# Fitting an antibody Fv to the strand face of UreE

A binding site made mostly of β-strands poses a mixed chemical problem. On the urease accessory protein UreE from Acidobacteriota, nonpolar side chains lie beside both acidic and basic ones, so a binder must cover the greasy patches without stranding a charge.

Target sequence (possibly one domain of the protein): MEMFRTLVKTDALAVENRMVAVRYFELRTLRGARRYSAEILLGPGDRIILDDDSVTNLEARTTCLVPATLHSRMLARAVAAA

Starting Fv: VH: QVQLQQSGPGLVKPSGTLSLTCAVSGASLSNDADWSWVRQSPGRGLEWIGGIYGPEVTFYSPSLKSRVTMSVDQPKNQFSLHLTSVTAADTAVYYCARERGYFDYWGQGTLVTVSS VL: DIQLTQSPSSLSVSVGDRVTITCRASQAIGNELAWYQQKPGKAPKLLLYAASNLQSGVPSRFSGSGSGTDFTLTISSLQPEDFATYYCQHDGFPTFFGGGTKVEIK

Here is the predicted structure of the unmutated complex.
Amino acid sequence: MEMFRTLVKTDALAVENRMVAVRYFELRTLRGARRYSAEILLGPGDRIILDDDSVTNLEARTTCLVPATLHSRMLARAVAAA
Amino acid sequence: QVQLQQSGPGLVKPSGTLSLTCAVSGASLSNDADWSWVRQSPGRGLEWIGGIYGPEVTFYSPSLKSRVTMSVDQPKNQFSLHLTSVTAADTAVYYCARERGYFDYWGQGTLVTVSS
Amino acid sequence: DIQLTQSPSSLSVSVGDRVTITCRASQAIGNELAWYQQKPGKAPKLLLYAASNLQSGVPSRFSGSGSGTDFTLTISSLQPEDFATYYCQHDGFPTFFGGGTKVEIK
């Protein structure tokens, strides 16, 4: 099944002293069905992809997910350095 | 019709700073697209340098991160690349491009030669 | 990091030939692959995105196929203006390019 992927927008999220970008895409099939994805850019080589029925749902989910994910990444780095 | 016009010097001394500017017309630097710099050399081919996302966030290639900065001049609808401490390995053609995951519009390219 | 291996590195062809260029990714990348054409002294030009979607203004003789690790760019009947180097790109994050395939007239 072919999917037409179109960037809708890229938003910034400020979490503590870090900036994260979230790219929102519209996905369309050849039959015209529409889905959406959010590509959360935590850094080169570190991205999370979410799918949902609307950009609004993805915005709510990314707002919750990003702070927790950054905290988890920071904890893992601190343990490795110790 | 989106157009990207590059400007900046084509000759830089070793240990100096490479500085390029990309002026965008036919589109604005808004959050419906991302903006990137890519370079091309015989030794490394096409290489992503970094980008400006939406246009508030910057990410850089890990191999260049310590030496690269990028900035946006929203009033002038321009974005810029600065690469410090250059060596002969940085000799390349530098392109700005509009990014939508892939690069659908490109600047004309600027050959930057690092030479004394 | 994703490595993209293009084959062949160059080929000599005649006008009217069917041309096939391959790009192999070092790991599965779904359909996150774009193709570019570059002529000497010019910037790359986007031909296809999402492996098979033709960019606006690109002639229909260009087509793409594949998913996962193996991708193909096909020119159904080569025209004189198709002499160029062709690159594949994984449009992930970070993004990586293939080494290129130079298409020359015989």

Binder residues are marked HC (heavy chain) or LC (light chain) and numbered sequentially along each chain. Each variant was compared with the template, the best design up to that point. All structures and effects on binding are a model's informed guesses, and none was measured.

## HC R100Y

HC R100, in CDR-H3, lay against target L7 and hydrogen-bonded to its backbone. With tyrosine there, the predicted interaction lost much of its strength, and the template was kept. The variant could not be placed reliably. A rigid ring probably could not reproduce the reach and hydrogen bonding of arginine.

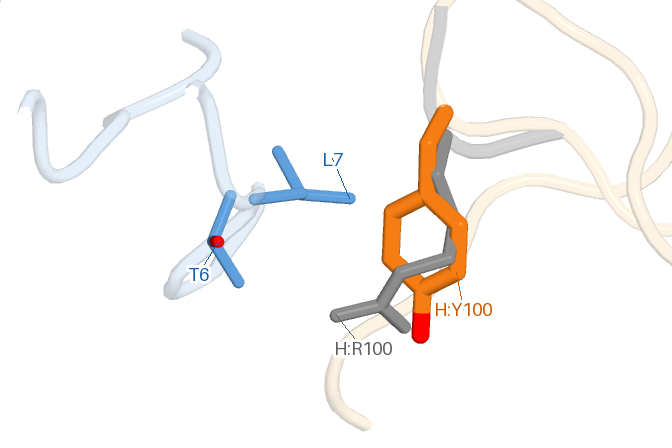
HC R100Y laid onto the template's pose near target T6 and L7, with the old side chain gray, the new one orange and target residues blue. Dashes in these pictures mark polar contacts in a single prediction; a bond that most other predictions lack is treated as absent in the text.

## LC G92M

LC G92, in CDR-L3, only grazed target R47. Methionine left the modelled hold on the target far looser and was discarded. No dependable pose emerged. The loop may have lacked room for a long side chain, or needed a backbone shape that glycine allows.

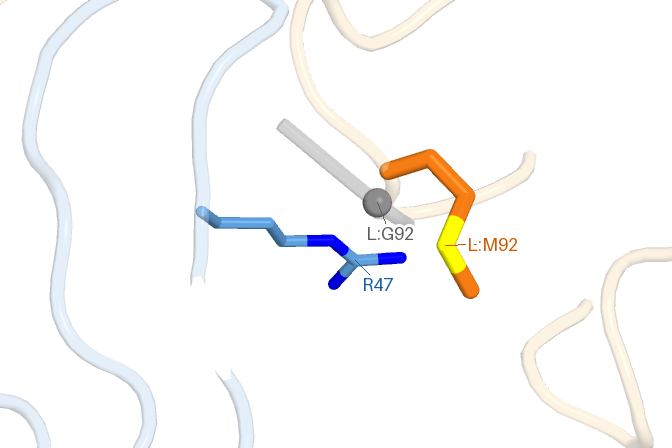
LC G92M laid onto the template's pose beside target R47.

## HC D34G

HC D34, in CDR-H1, made a hydrogen bond to target T10 and a salt bridge with target R23. Glycine greatly weakened predicted binding and was rejected. The binding geometry became uncertain, plausibly because one small carboxylate had tied two target strands to the loop.

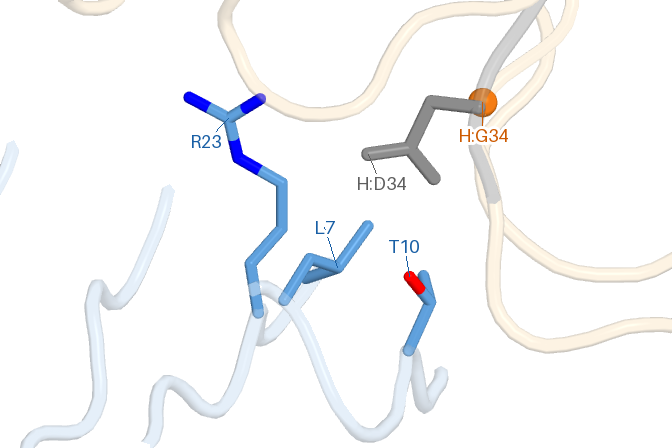
HC D34G with target L7, T10 and R23.

## HC E56K

HC E56, in CDR-H2, rested against target A12. The computed interaction of the lysine variant gained strength, and it became the template. Lysine touched the same alanine, so the contacts did not explain the gain. Reversing the charge may have suited the neighborhood of target D11, although no salt bridge appeared.

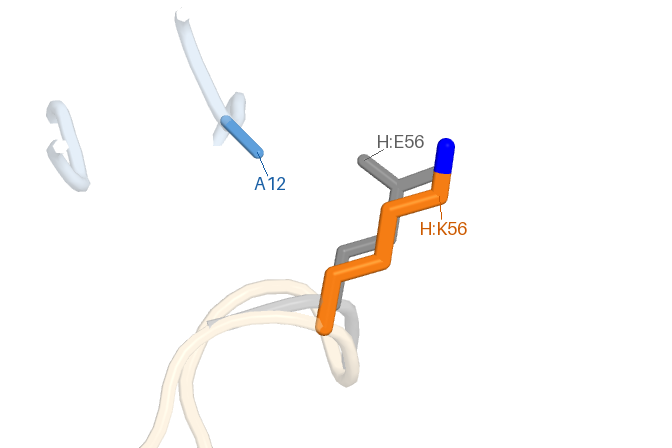
HC E56K beside target A12.

## LC F93S

LC F93, in CDR-L3, covered target L41, G43 and P44, and its backbone hydrogen-bonded to that of target G45. Serine left the predicted grip much looser, so phenylalanine stayed. The model found no trustworthy arrangement, as might follow from stripping a broad nonpolar cover from this turn.

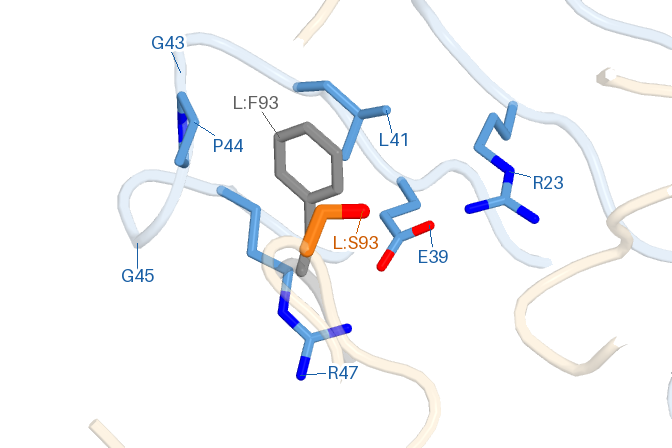
LC F93S laid onto the template's pose near target L41, G43, P44 and G45.

## LC F93L

Leucine offered a nonpolar replacement for the same ring over the target's L41–G45 turn. It sharply weakened modelled binding and was also set aside. LC L93 reached only target L41, and the backbone hydrogen bond disappeared. HC Y53, F59 and P62 also lost contacts with target L41, L42 and P44, respectively. Hydrophobicity alone seemed insufficient: the size and flat shape of phenylalanine probably helped seat both chains.

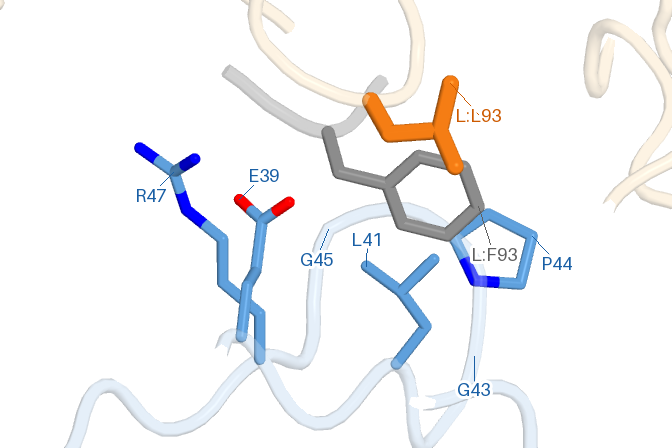
LC F93L with target L41, G43, P44 and G45.

## LC E32D

In the template, LC E32 of CDR-L1 formed salt bridges with target R5 and R47 while lying near the like-charged target E39. The aspartate variant's predicted interaction lost strength, and glutamate was retained. Aspartate escaped target E39 and kept the bridge to R5, but lost R47. One methylene shorter, it apparently could not span both arginines.

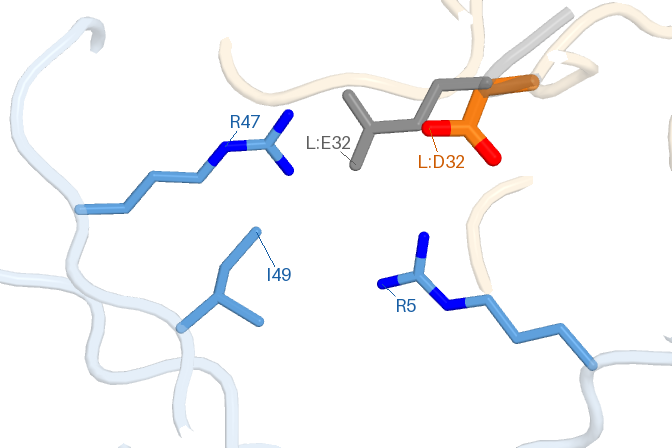
LC E32D with target R5, R47 and I49.

## HC V57P

HC V57, in CDR-H2, nestled among target A12, M19 and A21. Proline left the computed hold far looser and was not adopted. The complex was too uncertain to interpret. Proline lacks an amide hydrogen and restricts the backbone, so it may have bent the loop away from this nonpolar patch.

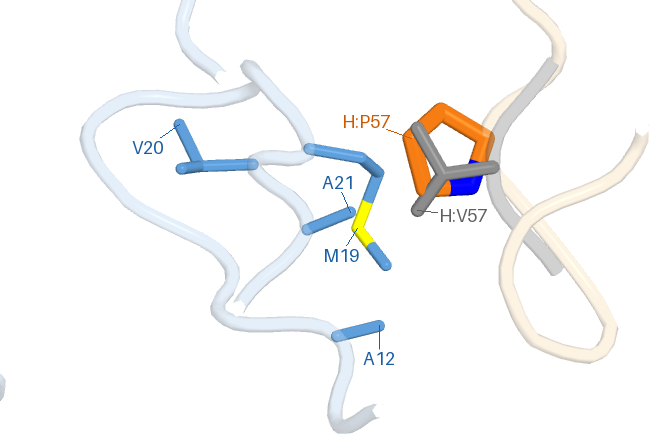
HC V57P laid onto the template's pose near target A12, M19, V20 and A21.

## HC G101K

HC G101, in CDR-H3, made only glancing contact with target L7, R23 and F25. Lysine improved predicted binding and joined HC K56 in the template. It lay along target R5 and F25 and formed a salt bridge with target E39. These gains apparently outweighed the nearby positive charges of target R5, R23 and R47, and the loss of contact between LC N53 and target F4.

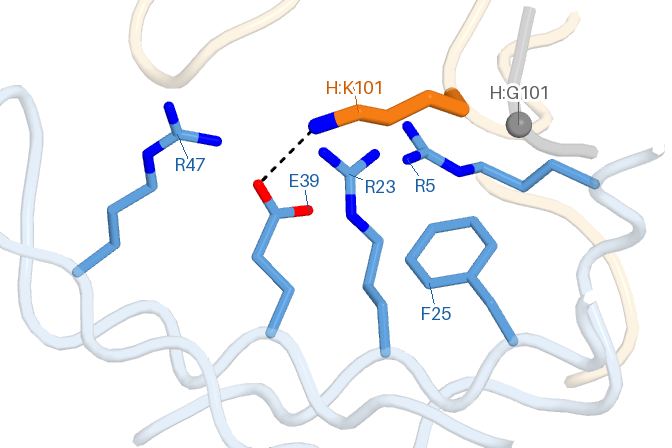
HC G101K with target R5, R23, F25, E39 and R47.

## HC Y53E

HC Y53, in CDR-H2, leaned on target R23 and L41. With glutamate, the modelled interaction lost a great deal of strength, and tyrosine was kept. No reliable placement was found. Although an acid might have paired with the arginine, it likely made a poor substitute for a ring against the leucine.

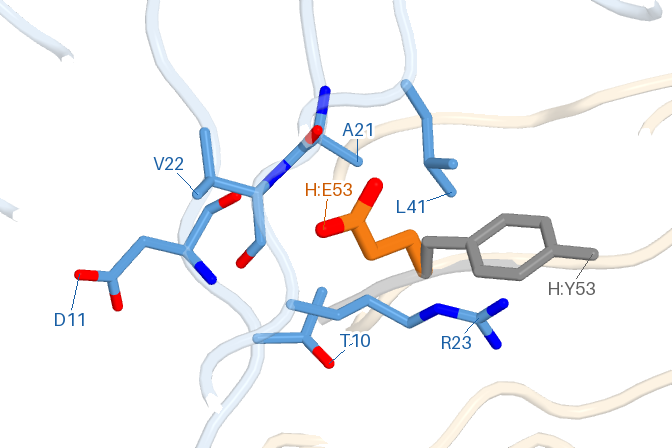
HC Y53E laid onto the template's pose near target A21, R23 and L41.

## HC N31I

HC N31, in CDR-H1, shared a main-chain hydrogen bond with target T10. Isoleucine left the predicted hold about as it was, and the template was unchanged. The bond survived, as it did not involve the side chain, and a new contact with target K9 brought no evident benefit.

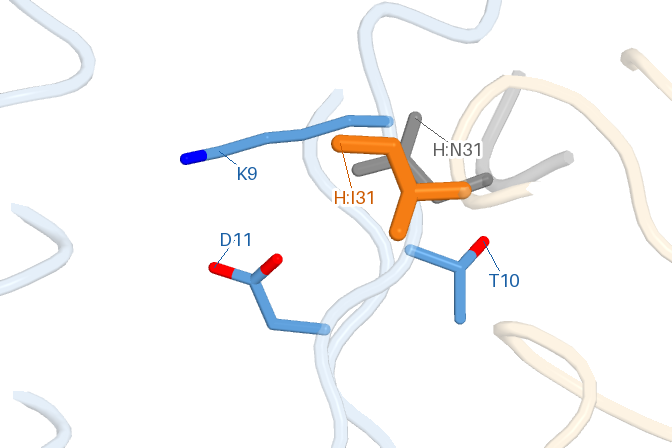
HC N31I with target K9, T10 and D11.

## HC A33I

HC A33, in CDR-H1, just brushed target L7. Isoleucine severely weakened computed binding and was dropped. The variant settled into no credible pose. Its branched bulk may have crowded the loop next to HC D34, despite the chemical match with leucine.

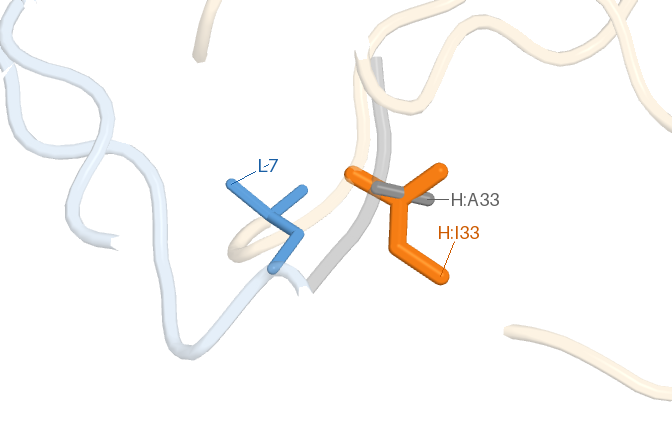
HC A33I laid onto the template's pose beside target L7.

## HC G54A

HC G54, in CDR-H2, had only a marginal contact with target T10. The alanine variant's predicted interaction kept roughly the template's strength, and it was not carried forward. Alanine touched target T10, D11 and A12. There seemed to be room for a methyl group, but little reward for it.

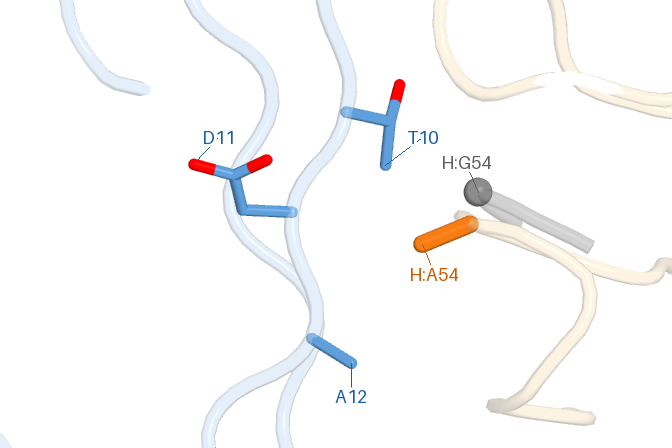
HC G54A with target T10, D11 and A12.

## HC N31H

Histidine was next placed at HC N31, whose backbone bonded to target T10. It left the modelled hold essentially unchanged, so asparagine remained. Like isoleucine, it preserved the bond and touched target K9, while LC N53 regained contact with target F4. Three dissimilar side chains fared alike, suggesting that this position contributed mainly through its backbone.

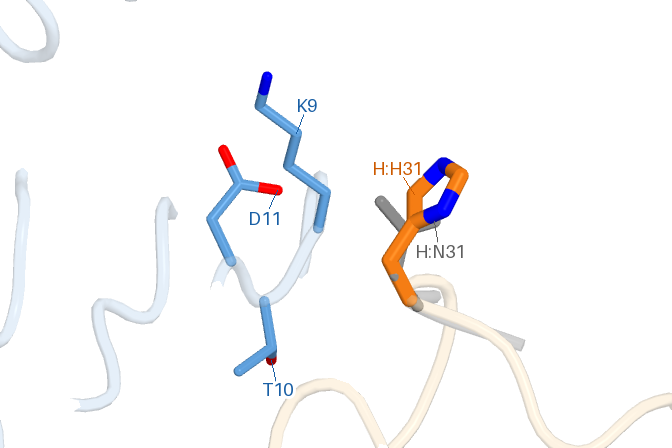
HC N31H with target K9, T10 and D11.

## HC P55L

HC P55, in CDR-H2, had no consistent contact with the target. Leucine improved predicted binding and entered the template. It made no lasting contact either, but the adjacent HC K56 now reached target M19, and HC K101 no longer lay close to the charge of target R5. The effect was probably indirect, perhaps because removing proline let the loop settle differently.

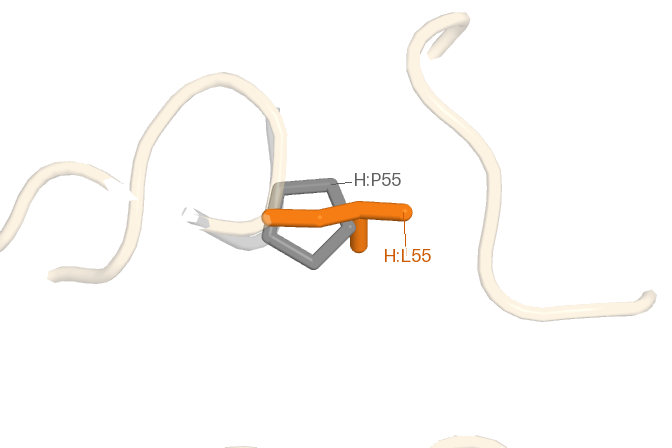
HC P55L, with no target residue close enough to be drawn.

## The resulting design

The best design combined HC P55L, E56K and G101K. It was predicted to bind far better than the starting Fv, with a confidently modelled interface.

Final Fv: VH: QVQLQQSGPGLVKPSGTLSLTCAVSGASLSNDADWSWVRQSPGRGLEWIGGIYGLKVTFYSPSLKSRVTMSVDQPKNQFSLHLTSVTAADTAVYYCARERKYFDYWGQGTLVTVSS VL: DIQLTQSPSSLSVSVGDRVTITCRASQAIGNELAWYQQKPGKAPKLLLYAASNLQSGVPSRFSGSGSGTDFTLTISSLQPEDFATYYCQHDGFPTFFGGGTKVEIK

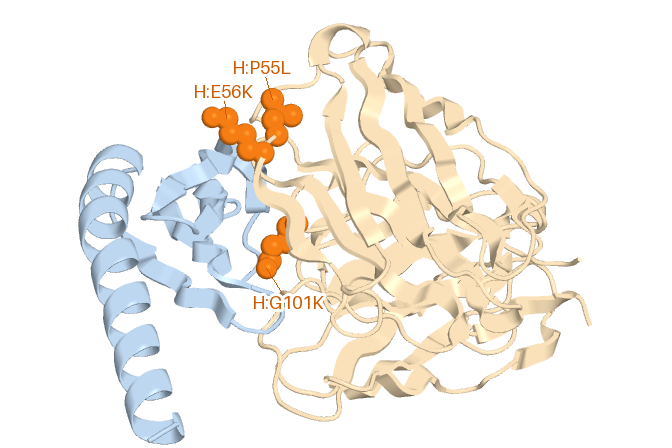
The final complex, with the target pale blue, the binder pale orange and side chains that differ from the start as orange spheres.

## What this target wants from a binder

The predictions favored aromatic cover around target L41: phenylalanine at LC 93 over the adjoining turn, and tyrosine at HC 53. HC F59 and LC P94 also lined that turn, though neither was varied. Valine at HC 57 suited the patch formed by target A12, M19 and A21.

Among polar contacts, they favored arginine at HC 100 for the backbone of target L7, aspartate at HC 34 for target T10, and the reach of glutamate at LC 32 for target R47. Lysine at HC 101 supplied both a hydrocarbon stem for target F25 and a charge for target E39. HC E99, never varied, paired with target R23. In CDR-H2, lysine was preferred to glutamate at HC 56, and leucine to proline at HC 55, for less certain reasons.

HC 31 tolerated different side chains, and HC 54 accepted alanine, without predicted gain. The predictions argued against bulk at LC 92 or HC 33, proline at HC 57, shortening or removing the acids at LC 32 and HC 34, and trading the rings at LC 93 and HC 53 for smaller or polar groups.